Substitutions in a nanobody designed against a NIPSNAP domain-containing protein

An arginine on one helix of the target, a NIPSNAP domain-containing protein, is the most distinctive residue of this site. Other arginines lie beside it, and hydrophobic helix residues and a stretch of β-strand border this basic patch. All structures and outcomes described here are computed from models of the interface, and none is measured.

Target sequence: MLVEQRTYTAHPGKWRDYLALYQAEGLELQQRILGRMVGYYTSDSGPLNQIVHLWAYTDLNERAERRARLLAEPRWQAYVARMLPLLQSQESKFLVPAPFFQPQWSGCQEPLHGATGPASTSGPLSTD

Starting nanobody: EVQLVESGGGLVQPGGSLRLSCAASGFTIMLEDMYWVRQAPGKGLEWVSVIEADLGIKKYPQSVRGRFTISRDNAKNTLYLQMNSLRPEDTAVYYCAKAGGGGFPGFSSLPPIVRGQGTLVTVSS

Co-folded model of the target and the binder:
Amino acid sequence: MLVEQRTYTAHPGKWRDYLALYQAEGLELQQRILGRMVGYYTSDSGPLNQIVHLWAYTDLNERAERRARLLAEPRWQAYVARMLPLLQSQESKFLVPAPFFQPQWSGCQEPLHGATGPASTSGPLSTD
Amino acid sequence: EVQLVESGGGLVQPGGSLRLSCAASGFTIMLEDMYWVRQAPGKGLEWVSVIEADLGIKKYPQSVRGRFTISRDNAKNTLYLQMNSLRPEDTAVYYCAKAGGGGFPGFSSLPPIVRGQGTLVTVSS
């Protein structure tokens, strides 16, 4: 399993505009196609105007397939065209969960095979 | 029609350098995640670099980090791989690639890739 941390730096004062746009036009689609949102945050101290979000994948092959499906969606393409002007920069790194930690996520993935079917939540959060 | 044509491979001594090129047609490389992958003799495909769509975030596995650099020229629709400090274990056929050509989800469980015929890199003294 790998976790990708993506860090976007918005132009000063634009991080709220980014979040509003993402919630309205990007969130449902990205969460459905990528499926394993580990976290989605804004900076409160240190470097300001940052959005930090984390996504889990089984491996780099899954990531490549899911990103290709997302980039091919016309709704995602339209969202990206509106979103990119709000951003100053984008960074990304891959993380490997420590042996004592299993990432938990919200959302349900679309299957990579068989284009139909309900998305499912697959990250166990043990509350028992 | 989507086409990818790799070039720039050859025989090089250990410690040497090569620059691979990939001419793309039928799509715009800036709008896609573009990959370099390699296949060593008798082995499967190994990912060696990606440049993401749009702003071009670049990523490398640890085996090539610091030695290989992916880049693109969007005006020429061409992808590049600069390979420095080459080692015998870098010997492989190198392909430029993208994930499947869009359309229906449900390509293979491995990312369906569109790739060229490849260019051979041999690192030997």

Numbering is sequential along each chain and follows no antibody scheme. Each design makes one substitution in the template, meaning the best nanobody so far.

The first design has arginine in place of Pro105, a CDR3 residue that grazes target Leu112. It scores about level with the template, which is retained. The nanobody shifts, the arginine just reaches target Asn61 and Glu65, and binder Pro111 loses its packing against that glutamate. No salt bridge forms, which may be why the added charge brings no benefit.

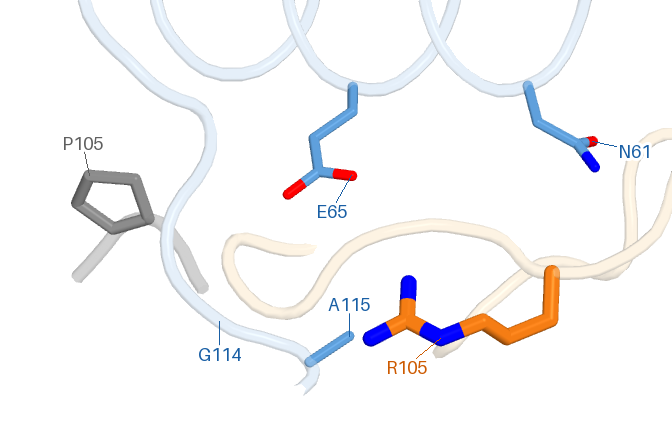
Arginine (orange) in place of Pro105 (gray), with target residues in blue, including Asn61 and Glu65. Only one of the repeated predictions is pictured each time, with dashes for its possible hydrogen bonds; a bond that most other predictions lack is treated as absent in the text.

Phe107, also in CDR3, lightly contacts target Glu65, Leu112 and His113. With lysine in its place, the nanobody is predicted to bind worse. The model gives no reliable placement for this variant, so new contacts cannot be assigned, but the site may prefer an aromatic ring here to a flexible, charged chain.

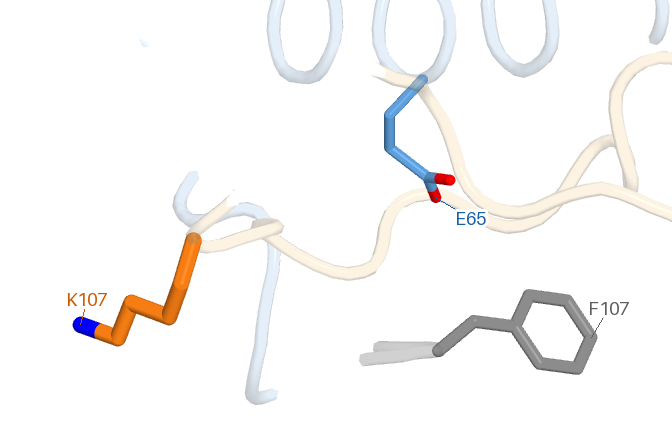
Lysine in place of Phe107, overlaid on the template's pose beside target Glu65.

Alanine in place of Ser108 removes a hydroxyl from a CDR3 residue with no lasting target contact. Predicted binding is essentially unchanged, and serine stays. The alanine is likewise out of contact, although the nanobody moves and its Ala99 comes to rest on target Ala64.

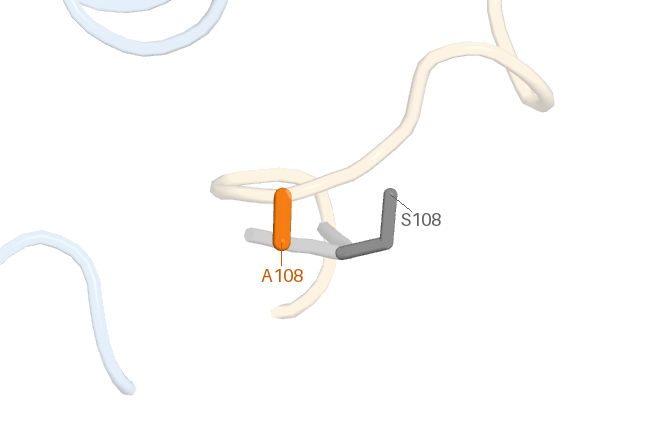
Alanine in place of Ser108, with no target residue near enough to show.

The next design puts valine in place of Glu52. This CDR2 glutamate lies near the like-charged target Glu4, forms salt bridges with target Arg6, Arg63 and Arg67, and also packs against Arg67. The design scores below the template and has no well-defined binding mode. Valine cannot offset the charge of the clustered arginines, a loss that probably outweighs any relief of repulsion from Glu4.

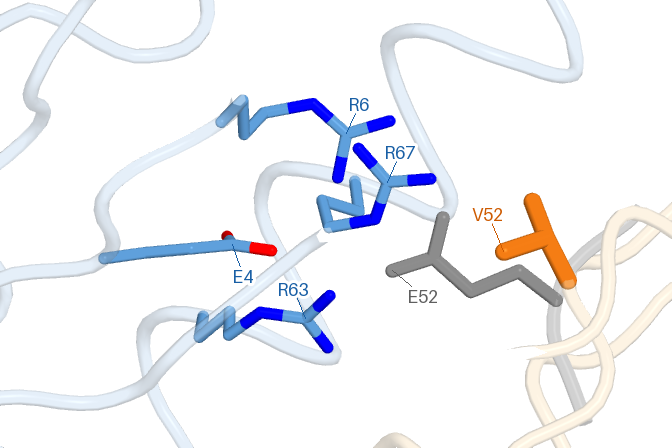
Valine in place of Glu52, with target Glu4, Arg6, Arg63 and Arg67.

Aspartate in place of Ser109 adds a charge at a CDR3 position that does not consistently meet the target. The design scores on a par with the template and is not carried forward. The aspartate only brushes target Asn61, and binder Pro111 no longer rests on target Glu65, a contact that appears to matter little.

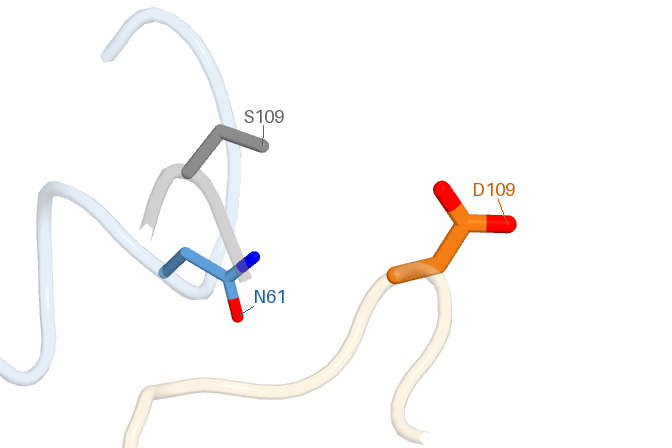
Aspartate in place of Ser109, with target Asn61.

In CDR2, Asp54 lies against target Leu84. Lysine in its place is predicted to weaken binding. The resulting complex is too uncertain to read contacts from, but a positive charge is plausibly unwelcome in a loop that faces the target's arginines.

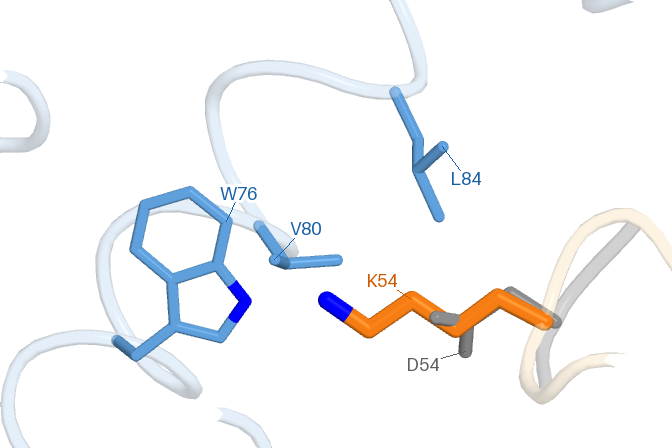
Lysine in place of Asp54, overlaid on the template's pose with target Trp76, Val80 and Leu84.

Another CDR2 design has asparagine in place of Lys59. The lysine forms a salt bridge with target Glu4, hydrogen-bonds to Ser92 and packs against Phe94, while lying close to the positive Arg63. This design is predicted to bind better and becomes the template. Asn59 keeps the Ser92 and Phe94 contacts and adds a hydrogen bond to the Ser92 backbone, and a shift in pose brings the binder's framework Trp47 onto Phe94. A short, neutral amide probably suits the strand while avoiding repulsion from Arg63, more than making up for the lost salt bridge.

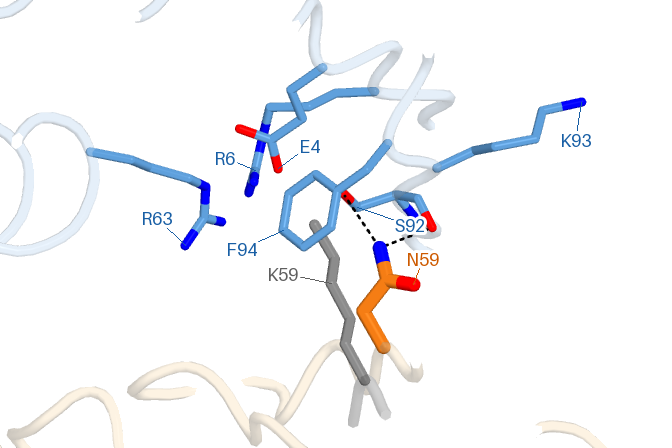
Asparagine in place of Lys59, with target residues including Glu4, Arg63, Ser92 and Phe94.

Tyr35 of CDR1 makes only glancing contact with target Arg63 and Ala64 in this template. With aspartate in its place, the design scores far below the template and cannot be placed on the target with confidence. Such light contacts do not explain so large a loss. The ring may instead help to support the nanobody's own binding loops.

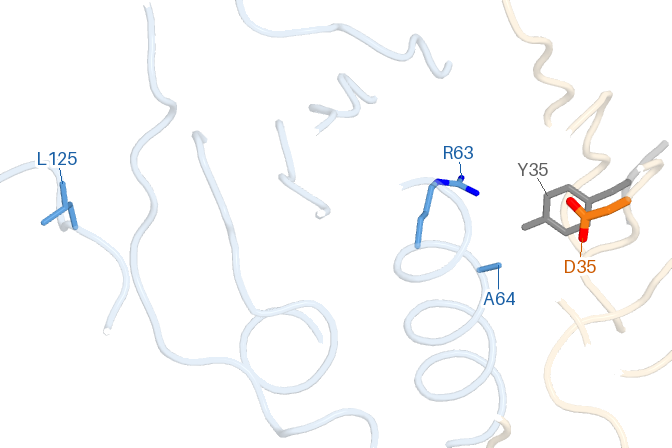
Aspartate in place of Tyr35, with target Arg63, Ala64 and Leu125.

Threonine in place of Pro105 revisits a CDR3 position that now has no stable target contact. The substitution makes no appreciable difference to predicted binding, and proline remains. The pose moves, but threonine finds no partner either. Together with the arginine design, this suggests a tolerant position.

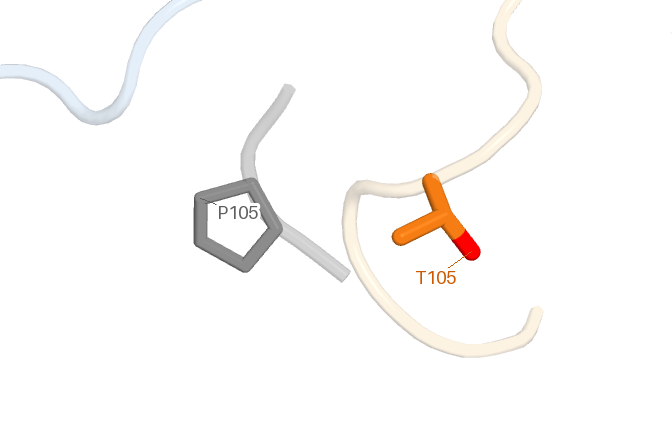
Threonine in place of Pro105, with no target residue close enough to draw.

Arginine in place of Asn59 alters the CDR2 residue that hydrogen-bonds to target Ser92 and lies against Phe94. The nanobody is predicted to bind far worse, and its position on the target becomes uncertain. Lysine and arginine both fare worse than asparagine here, consistent with a long, positive side chain fitting poorly beside target Arg63.

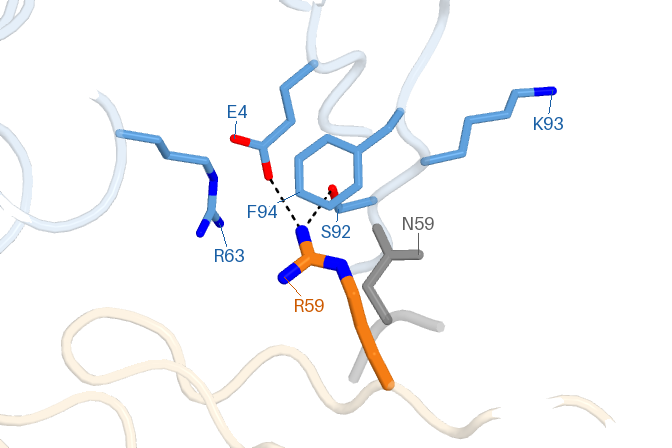
Arginine in place of Asn59, with target Glu4, Arg63, Ser92, Lys93 and Phe94.

Gly106 in CDR3 has a backbone hydrogen bond to target His113 in the starting complex but no persistent contact in the current template. Isoleucine in its place is predicted to strengthen binding greatly, and it joins Asn59 in the template. Residue 106 now makes a backbone hydrogen bond to target Asn61. Because that bond involves the main chain, the β-branched residue may act by restricting a flexible loop to a shape that fits the helix.

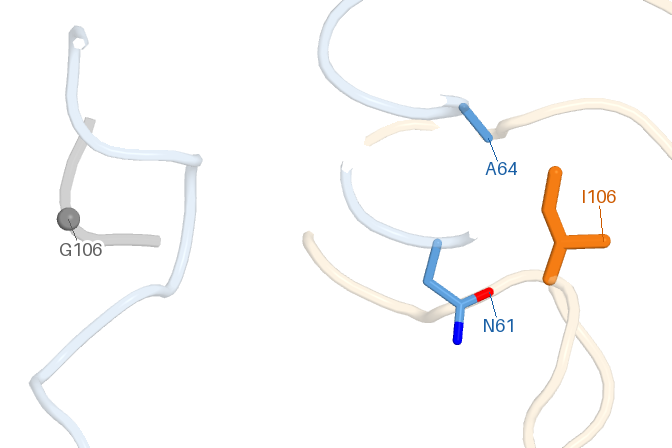
Isoleucine in place of Gly106, with target Asn61 and Ala64.

Valine in place of Ala53 enlarges a CDR2 side chain that sits against target Leu71. This design scores far below the template. Valine still meets Leu71, and binder Ile106 gains packing against target Ala64, so the contacts do not account for the drop. One possibility is that the position has too little room for a branched side chain.

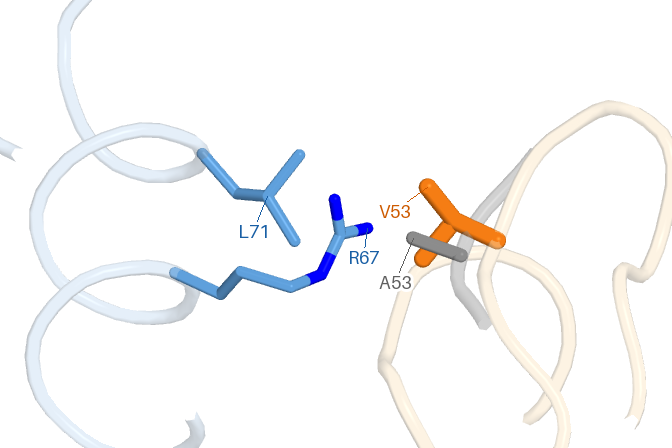
Valine in place of Ala53, with target Arg67 and Leu71.

Binder Phe107 now lies against target Leu60 and Asn61 and makes a backbone hydrogen bond to the latter. With methionine in its place, the design is predicted to bind worse. Methionine holds none of these contacts, although binder Ala99 picks up target Ala64. As lysine is also unfavorable here, the flat, rigid ring seems to offer something that flexible chains lack, even hydrophobic ones.

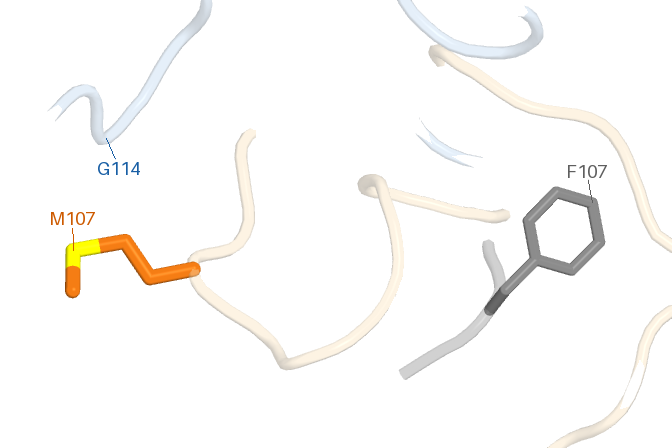
Methionine in place of Phe107, with target Gly114.

Asparagine in place of Gly56 adds a side chain at a CDR2 position with no sustained target contact. The design scores above the template and succeeds it. Asn56 makes no steady contact itself, but nearby binder Asp54 gains a salt bridge with target Arg67, packing against Leu71 and a hydrogen bond to Trp76. Binder Asn59 meanwhile loses its packing against target Phe94. The benefit is probably indirect, with asparagine favoring a loop shape that presents Asp54 to the target.

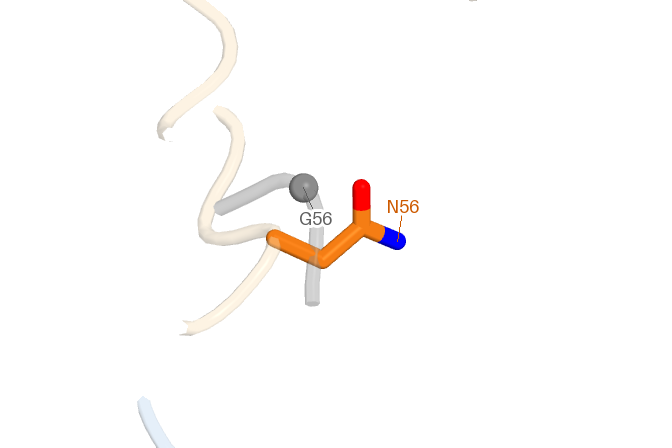
Asparagine in place of Gly56, with no target residue in drawing range.

Ile57 of CDR2 lies along target strand residues Gln90, Glu91 and Ser92. Tyrosine in its place is predicted to weaken binding sharply. The tyrosine keeps that packing and hydrogen-bonds to the Ser92 backbone, and binder Glu52 gains a hydrogen bond to Gln90. However, binder Asp54 loses target Leu71 and Trp76, and binder Leu55 loses target Met83. The larger ring may push the loop away from the helical surface, at a cost that the new bonds do not repay.

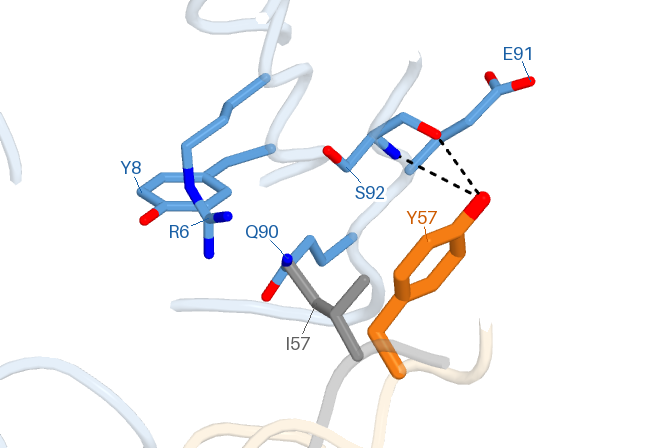
Tyrosine in place of Ile57, with target Arg6, Tyr8, Gln90, Glu91 and Ser92.

Phenylalanine in place of Leu55 changes a CDR2 residue that nestles among target Tyr8, Met83, Leu84 and Gln90, with a backbone hydrogen bond to Gln90. The design scores below the template. The ring touches the same residues and binder Asn59 regains target Phe94, but the backbone bond is lost, perhaps because the extra bulk displaces the main chain.

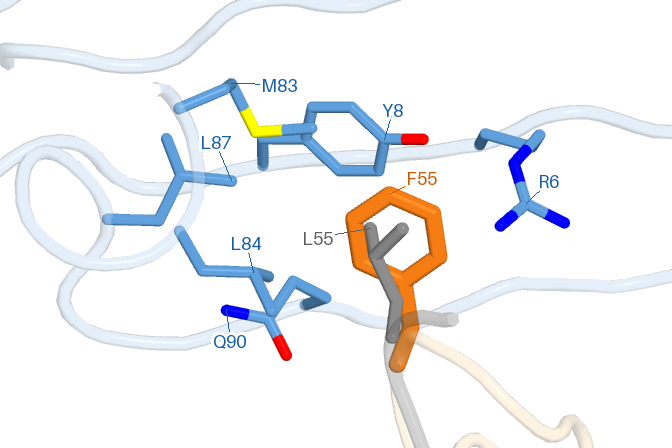
Phenylalanine in place of Leu55, with target residues including Tyr8, Met83, Leu84 and Gln90.

The best design overall has asparagine in place of both Gly56 and Lys59, and isoleucine in place of Gly106. It is predicted to bind far better than the starting nanobody, and its interface is modelled with confidence.

Final nanobody: EVQLVESGGGLVQPGGSLRLSCAASGFTIMLEDMYWVRQAPGKGLEWVSVIEADLNIKNYPQSVRGRFTISRDNAKNTLYLQMNSLRPEDTAVYYCAKAGGGGFPIFSSLPPIVRGQGTLVTVSS

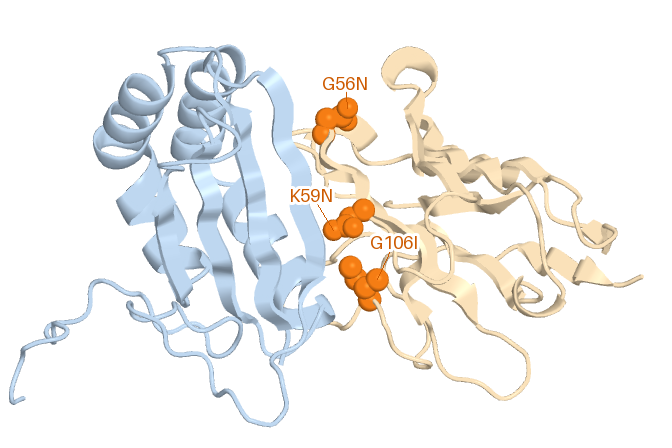
The whole final complex, with the target in pale blue, the nanobody in pale orange and the side chains that differ from the start as orange spheres.

The predictions favor a binder that meets this target's arginines with acidic side chains. Binder Glu52 pairs with target Arg6, Arg63 and Arg67, and binder Asp33 and Asp54 also engage Arg67. Around these charges, CDR2 does best with aliphatic residues of matching size: Ala53 against target Leu71, Leu55 among target Tyr8, Met83 and Leu84, and Ile57 along the strand. Asparagine is favored at binder position 59, where it bonds to the backbone of target Ser92, and at 56, where it probably shapes the loop.

At target Leu60, Asn61 and Ala64, the models favor the binder's aromatic Tyr35 and Phe107 together with Ile106, while framework Trp47 spans target Leu60 and Phe94. Binder positions 105, 108 and 109 are indifferent to the substitutions tried. The predictions argue against positive charge at 54 or 59, loss of the acid at 52, loss of the ring at 35 or 107, and added bulk at 53, 55 or 57.